Fitting a nanobody to a bacterial YdhG-like domain

A surface that mixes nonpolar and charged side chains poses a chemical problem: covering the nonpolar groups can also strip water from the charges beside them. The target here, a bacterial YdhG-like domain-containing protein, offers such a site, a mostly helical face where alanine, leucine and methionine lie among acidic and basic residues. All structures and binding effects described here are computed predictions, not laboratory measurements.

Target sequence: MFAPKVRKHAPHQFVLDAIEHLSPATRPMFGCLAVYLQEKIVFILRDRPRAPQDNGLWIATTIEHHASLRRDFPNLRSIGVLGKDVTGWQILPADAPDFEEAALRACAMVEARDPRIGKIPKARRKPKSRR

Starting nanobody sequence: QVQLQESGGGLVQPGGSLRLSCAASGDISSILLKGWYRQSPGKQRELVATIAPGGVLYHVYSVKGRFTISRENAKNAWYLQMNSLKPEDTGVYYCHALLWGARDSWGQGTQVTVSS

The two are predicted to dock like this:
């Protein structure tokens, strides 16, 4: 048995390092990395050449929390790559001067179970599929 | 509900070293992040280094390789070892804690002056 393959660096690996003790699960998603704590998605980590303005740490949240989260994160904003409609997702942009500080704050808020961060994805809630 | 007190600042020549200490008291179990910020003359306060909840150490690029954050849990203390100091490191250094509920606690600040 050989040593485990060294994984290629995940986008914004320092985020995963900061929450490793919480045993996150990760899944690839459209060239990004979705980060889960148990059944909740908490983050998407994006570092793509296309639409680089949306690179960074995407926080899973809902629209009613946007104003309060923006008070905690001065450079938090909605994302453009998902189209014009406002979604729950908010981004800490990788090109913002406070990116690493903001991302580590978000990690600490996740550990504190801040109710504004994290969602149970609709696909996990299992729709009643009928034709 | 967390009080922070810095110590260890002072005047030092370029290339010198200082060790800053932060002593925490109060509701220690509420601390999520432990860190150091600095404010240079005429500039905004900026992050220098932090210890994330998993014990992961982060240092901003301008201090990597020269400064090291560390902690001593038994004393409720964390430290900033500053080596190879440069005049641009001059400023007031603040210890910082992020608490449950996303509240920040700050020390009073300690002056670091790097001058020949």
């Amino acid at each position: 048995m050989f040593a485990p393959k060294v994984r290629k660096h995940a986008p914004h690996q320092f985020v995963l390092d900061a929450i490793e003790h919480l045993s996150p699960a990760t899944r690839p998603m459209f060239g990004c990395l979705a980060v889960y704590l148990q059944e909740k998605i908490v983050f998407i980590l994006r570092d793509r050449p296309r639409a680089p303005q949306d690179n960074g740490l995407w926080i899973a949240t809902t629209i009613e929390h946007h104003a309060s989260l923006r008070r905690d994160f001065p450079n938090l904003r909605s994302i453009g790559v998902l189209g014009k409609d406002v979604t729950g997702w908010q981004i800490l942009p990788a090109d913002a001067p406070d990116f690493e500080e903001a991302a580590l704050r978000a990690c600490a808020m996740v550990e504190a179970r801040d109710p504004r961060i994290g969602k149970i994805p609709k696909a996990r809630r299992k729709p009643k599929s009928r034709r | 509900q967390v009080q922070l007190q810095e110590s260890g600042g002072g005047l030092v020549q370029p290339g010198g070293s200082l060790r800053l200490s932060c002593a925490a008291s109060g509701d220690i179990s509420s601390i999520l992040l432990k860190g150091w910020y600095r404010q240079s003359p005429g500039k905004q306060r900026e992050l220098v280094a932090t210890i994330a909840p998993g014990g992961v150490l982060y240092h901003v690029y301008s201090v990597k390789g020269r400064f090291t954050i560390s902690r001593e849990n038994a004393k409720n203390a964390w430290y900033l070892q500053m080596n190879s100091l440069k005049p641009e490191d001059t400023g007031v250094y603040y210890c910082h804690a992020l608490l449950w509920g996303a509240r920040d606690s700050w020390g009073q600040g300690t002056q670091v002056t790097v001058s020949s």

Residues are numbered sequentially along each chain, without an antibody numbering scheme. In the starting binder, L32 and L33 of CDR1, P53 of CDR2 and W100 of CDR3 cover a patch formed by target A108 and A112. Binder L98 and D104 meet target R105, while framework residues Y37 and L47 meet target E101. Binder V56 rests against target D17, and binder Y58 against target E100 and L104. Each design is made from, and compared with, the best one so far, called the baseline.

The first design changes L to F at position 33, and the predicted effect is strongly negative. Leucine lies against target A108, whereas the phenylalanine variant cannot be placed reliably on the target. A rigid ring may be too bulky for this space, although there are no dependable new contacts to confirm that. The baseline keeps L33.

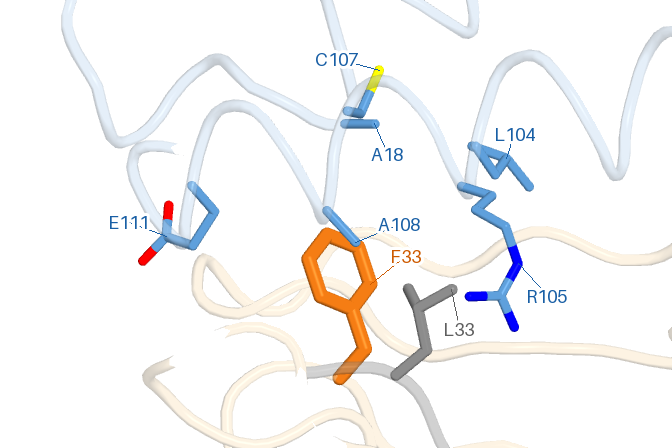
The edit L to F at position 33 near target L104, R105 and A108, with the old side chain gray, the new one orange and target residues blue. These views use one predicted model apiece and draw its polar contacts as dashes; only those that persist from model to model count as bonds in the text.

Changing Y to L at position 58, in CDR2, also has a large negative predicted effect. Tyrosine spans target E100 and L104, and with leucine no credible binding arrangement emerges. The shorter, branched side chain may fail to cover the same surface despite being nonpolar. The edit is discarded.

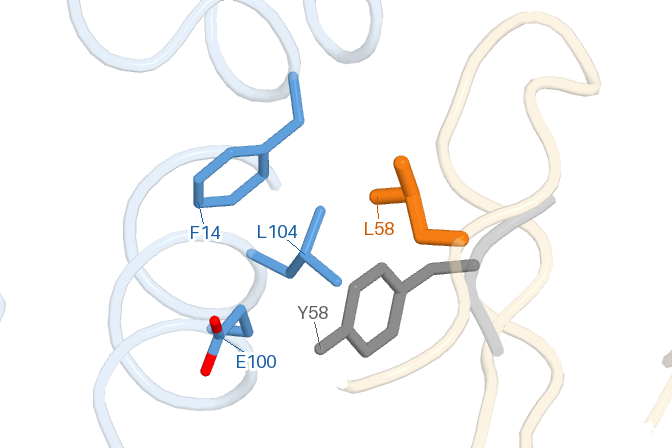
The edit Y to L at position 58, beside target F14, E100 and L104.

For L to Q at position 98, in CDR3, the predicted effect is strongly negative. Leucine leans on target R105, but the glutamine variant has no well-defined placement. Arginine has a hydrocarbon stem beneath its charged tip, and a polar amide is plausibly a poorer cover for it. Binder L98 stays.

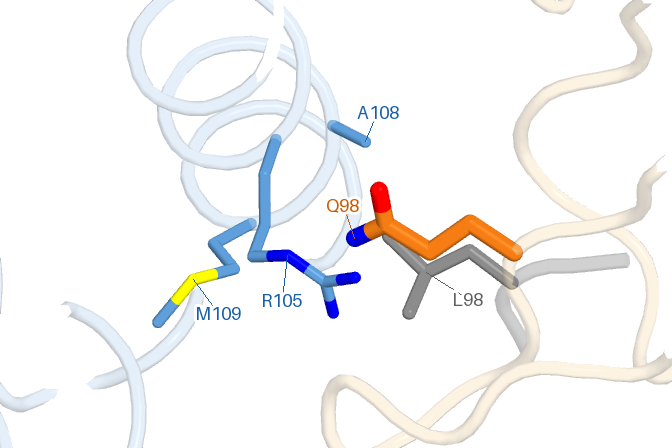
The edit L to Q at position 98, with target R105, A108 and M109.

The edit W to R at position 100, also in CDR3, has a positive predicted effect. Tryptophan sits against target A112, which arginine only grazes, so the contacts do not explain the gain. A flexible, charged side chain may simply be more comfortable near water than a large ring is. This design becomes the baseline, carrying R100 forward.

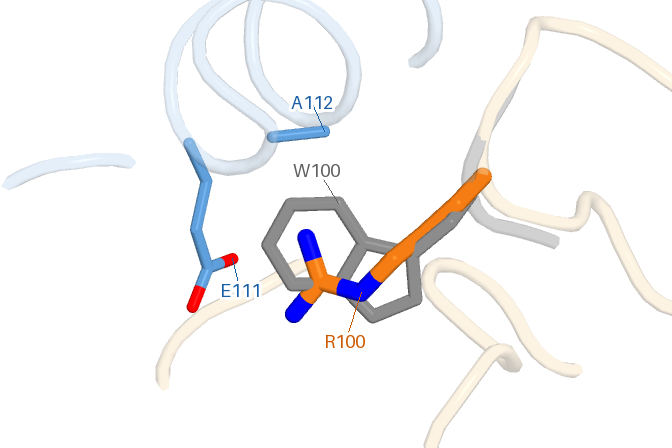
The edit W to R at position 100, near target E111 and A112.

With G to S at position 54, in CDR2, the predicted effect is negative. Glycine brushes target A18 and H21, and serine makes equally light contact with target D17 and H21. Elsewhere, binder L33 moves from target A108 to L104, and binder P53 loses target A108 as binder L98 gains it. Even a small side chain here seems to disturb the neighboring packing, and G54 is retained.

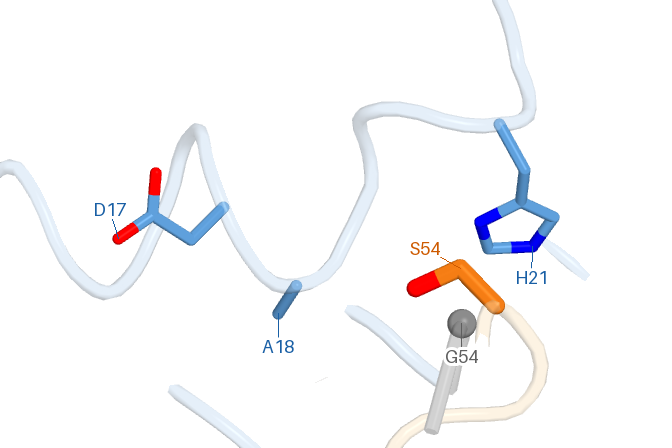
The edit G to S at position 54, with target D17, A18 and H21.

A longer side chain, from G to Q at position 54, likewise gives a negative predicted effect. Glutamine settles against target H21, which glycine hardly reaches, and binder L33 gains target L104. Yet binder P53 again leaves target A108. That shared loss suggests that glycine helps the loop seat its proline. The baseline is unchanged.

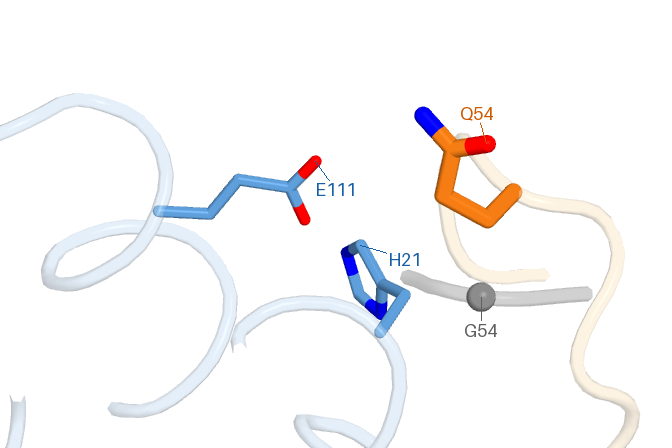
The edit G to Q at position 54, near target H21 and E111.

The predicted effect of L to D at position 98 is strongly negative. Leucine's contact with target R105 gives way to a complex too uncertain to interpret. Aspartate could in principle pair with arginine, but this result and the glutamine one suggest that the position needs nonpolar surface more than an opposite charge. The edit is dropped.

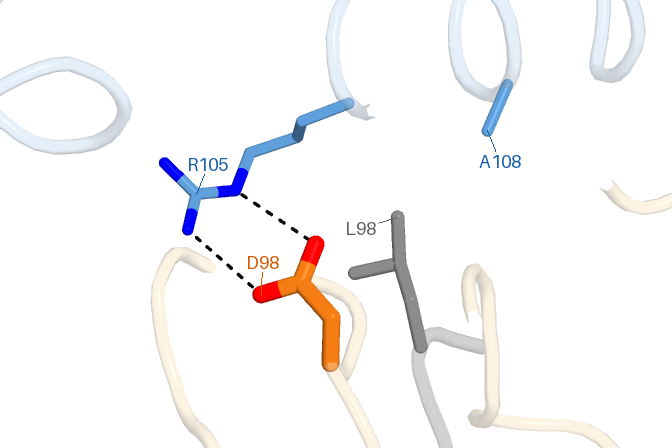
The edit L to D at position 98, beside target R105 and A108.

Combining L to A at position 32 with R to G at position 100 has an essentially neutral predicted effect. Binder L32 covers target A108 and A112, while alanine only skims target A108 and E111. Glycine at 100, like arginine, has marginal contact with target A112. Smaller residues are thus tolerated as a pair, though their separate effects are unknown. The baseline keeps L32 and R100.

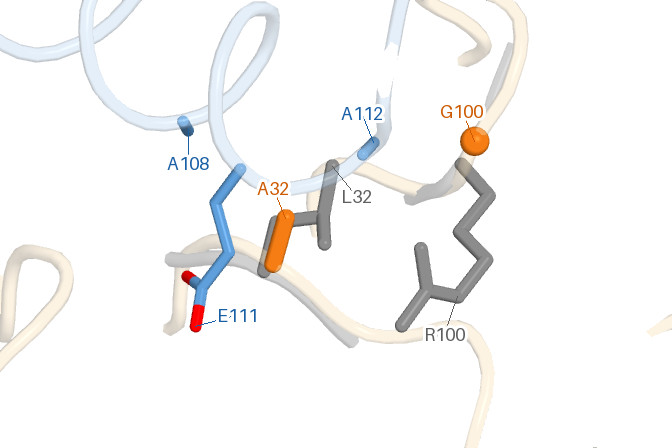
The edits L to A at position 32 and R to G at position 100, with target A108, E111 and A112.

Another design pairs A to Y at position 102 with D to E at position 104, both in CDR3, and its predicted effect is also neutral. Binder A102 makes a backbone hydrogen bond to target R105; tyrosine instead lies against target M109 and D114 and hydrogen bonds to the latter. Glutamate preserves aspartate's salt bridge to target R105. Binder L32 loses target A108, so gains and losses may cancel. Neither edit is kept.

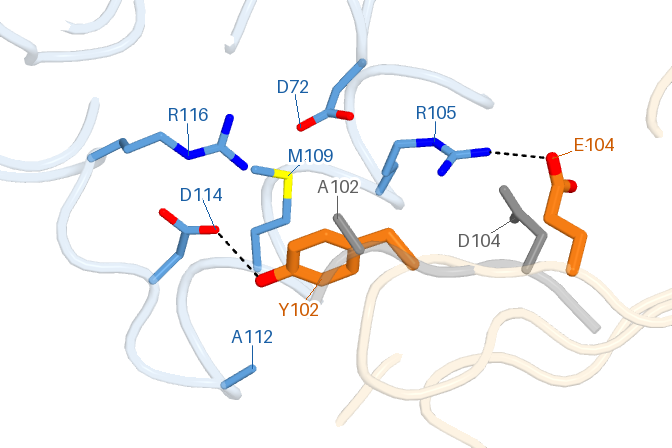
The edits A to Y at position 102 and D to E at position 104, near target R105, M109 and D114.

A negative predicted effect follows from P to I at position 53. Proline rests on target A108, whereas isoleucine meets target E111. The edit trades a nonpolar partner for a charged one and removes a ring that restrains the CDR2 backbone, and either change could account for the loss. Proline stays.

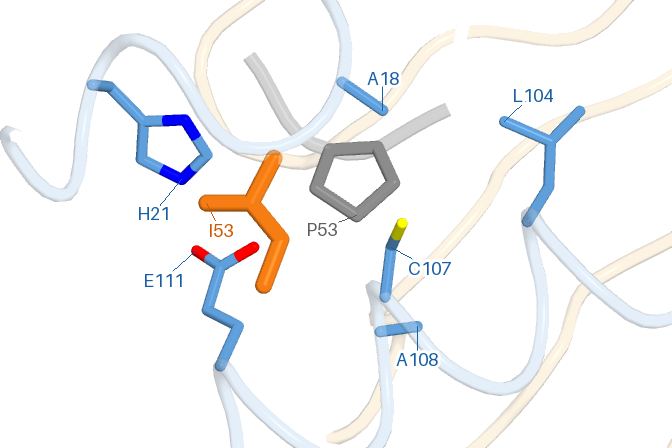
The edit P to I at position 53, with target H21, A108 and E111.

When the edit is L to E at position 32, the predicted effect is strongly negative. Leucine's packing on target A108 and A112 is replaced by a carboxylate close to target E111. Binder L33 and T50 gain contact with target L104, and binder L47 with target E100, without making up the difference. Since alanine is tolerated here in a paired design, charge repulsion is a likelier cause than lost packing alone. The baseline retains L32.

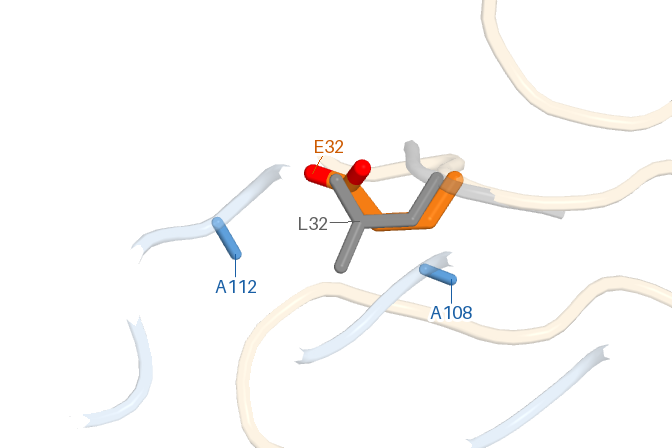
The edit L to E at position 32, beside target A108 and A112.

Changing L to F at position 98 gives a positive predicted effect. Phenylalanine keeps leucine's contact with target R105 and extends over target A108 and M109, while binder L33 also gains target R105. The broad nonpolar ring appears to join the arginine and its hydrophobic neighbors into one covered patch, something glutamine and aspartate are poorly suited to do. The baseline now carries F98 and R100.

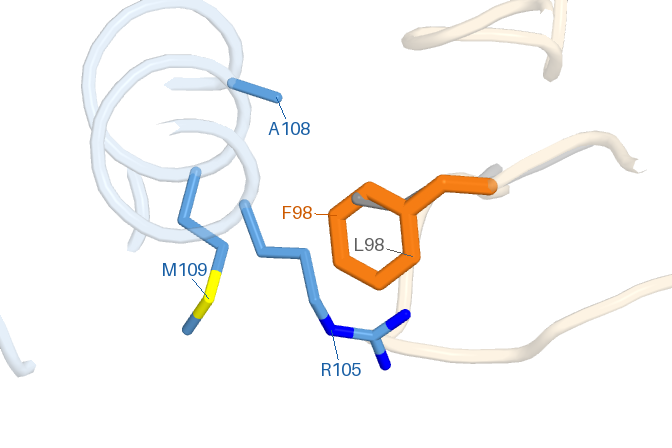
The edit L to F at position 98, with target R105, A108 and M109.

Together, V to Y at position 56 and Y to M at position 58 have a positive predicted effect. Where valine meets target D17, the new tyrosine also reaches target A18 and L104. The old tyrosine at 58 touches target F14, E100 and L104 in this baseline, and methionine keeps E100 and L104. A ring at 56 and a flexible neighbor may share this surface well, but neither edit can be credited alone. Both enter the baseline.

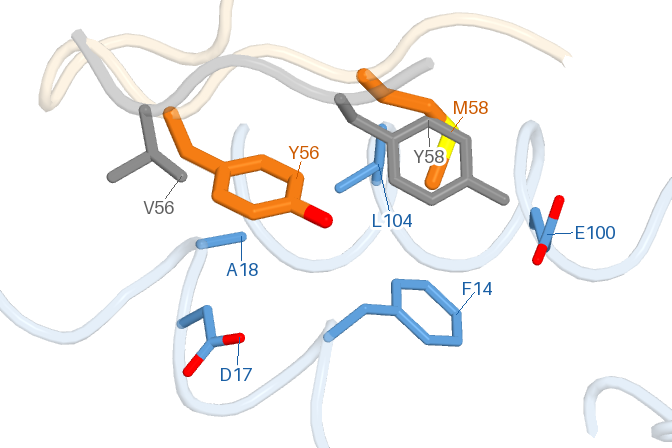
The edits V to Y at position 56 and Y to M at position 58, with target F14, D17, A18, E100 and L104.

For M to T at position 58, the predicted effect is large and negative. Threonine still touches methionine's partners, target E100 and L104. Elsewhere, binder H96 gains a hydrogen bond to target R105, and binder R100 loses the packing it has by now acquired on target A112. These changes hardly explain so large a loss. Taken with the leucine result, it suggests that shorter, branched side chains fit poorly here. M58 remains in the binder.

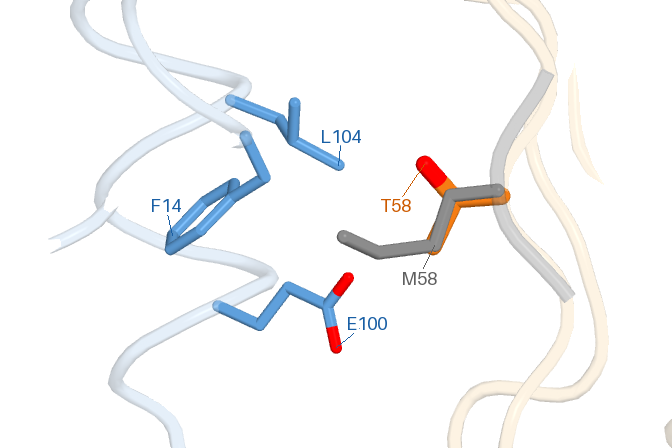
The edit M to T at position 58, near target F14, E100 and L104.

Reversing a charge, D to K at position 104, produces a strongly negative predicted effect. Aspartate forms a salt bridge with target R105, but the lysine variant sits differently on the target, with the lysine against target A18. Replacing attraction with repulsion probably undermines the original arrangement, consistent with the tolerance for glutamate seen earlier. The baseline keeps D104.

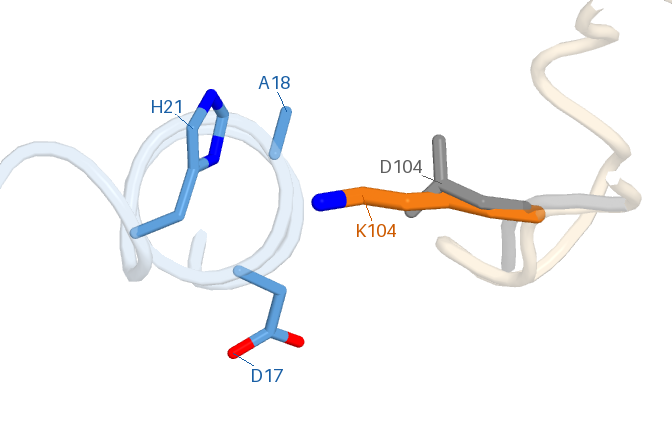
The edit D to K at position 104, with the old binder laid onto the new pose near target D17, A18 and H21.

The design with G to T at position 54 and F to Y at position 98 shows a negative predicted effect. Glycine only brushes target H21 and E111, whereas threonine hydrogen bonds to the backbone of target D17 and contacts target A18, E20 and H21. Tyrosine keeps phenylalanine's partners, target R105, A108 and M109. Around them, binder P53 shifts from target A108 to H21, binder A52 replaces Y56 on target A18, binder L33 loses target R105, and binder L32 gains target E111. The proline's shift echoes the other edits at 54, although the added hydroxyl at 98 may also contribute. Neither edit is adopted.

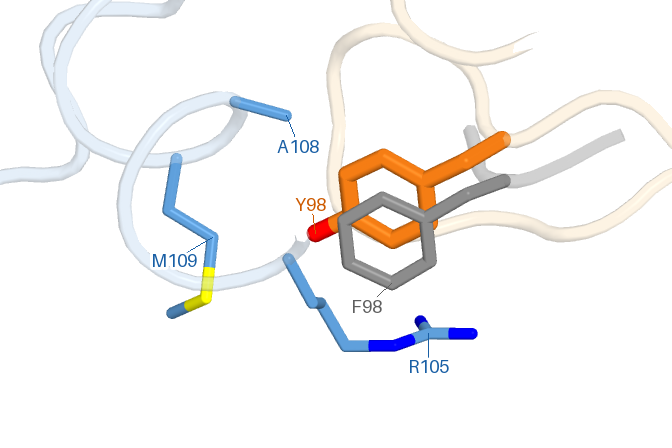
The edit F to Y at position 98, beside target R105, A108 and M109.

Pairing L to S at position 32 with F to P at position 98 has a strongly negative predicted effect. The old side chains together cover target R105, A108, M109 and A112, and without them no trustworthy complex is obtained. Both edits remove nonpolar surface, and proline may also distort CDR3, but their contributions cannot be separated. The baseline stands.

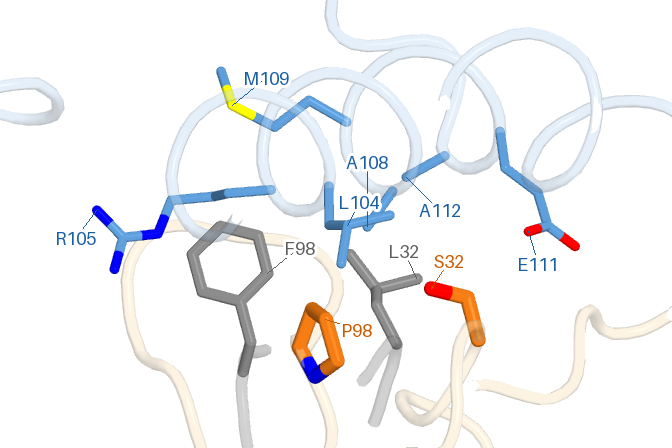
The edits L to S at position 32 and F to P at position 98, with target R105, A108, M109 and A112.

The best design overall carries V to Y at position 56, Y to M at position 58, L to F at position 98 and W to R at position 100. Relative to the starting nanobody, their combined predicted effect is strongly positive, and the interface is modelled with confidence.

Final nanobody sequence: QVQLQESGGGLVQPGGSLRLSCAASGDISSILLKGWYRQSPGKQRELVATIAPGGYLMHVYSVKGRFTISRENAKNAWYLQMNSLKPEDTGVYYCHAFLRGARDSWGQGTQVTVSS

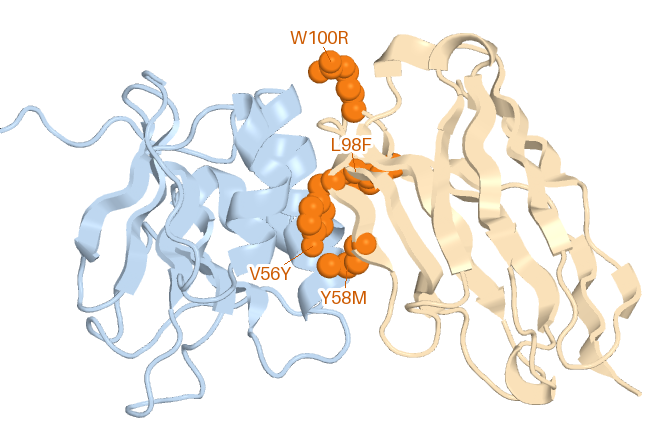
The whole final complex, with the target pale blue, the binder pale orange and the side chains that differ from the start as orange spheres.

The predictions favor a binder that lays nonpolar side chains along the target helix from L104 to A112. Binder F98 spans target R105, A108 and M109, supported around A108 by binder L32, L33 and P53. In CDR2, they favor aromatic Y56 over target D17, A18 and L104, paired with long, flexible M58 over target E100 and L104, and glycine at 54. The polar anchors are an acidic residue at binder position 104, facing target R105, and the hydrogen bond from binder Y37 to target E101, with binder L47 alongside; these framework residues are untested. At binder position 100, arginine is preferred to tryptophan. The predictions disfavor a bulky ring at 33, isoleucine at 53, added side chains at 54, shorter branched residues at 58 and small polar ones at 98, as well as like charges facing target R105 or E111.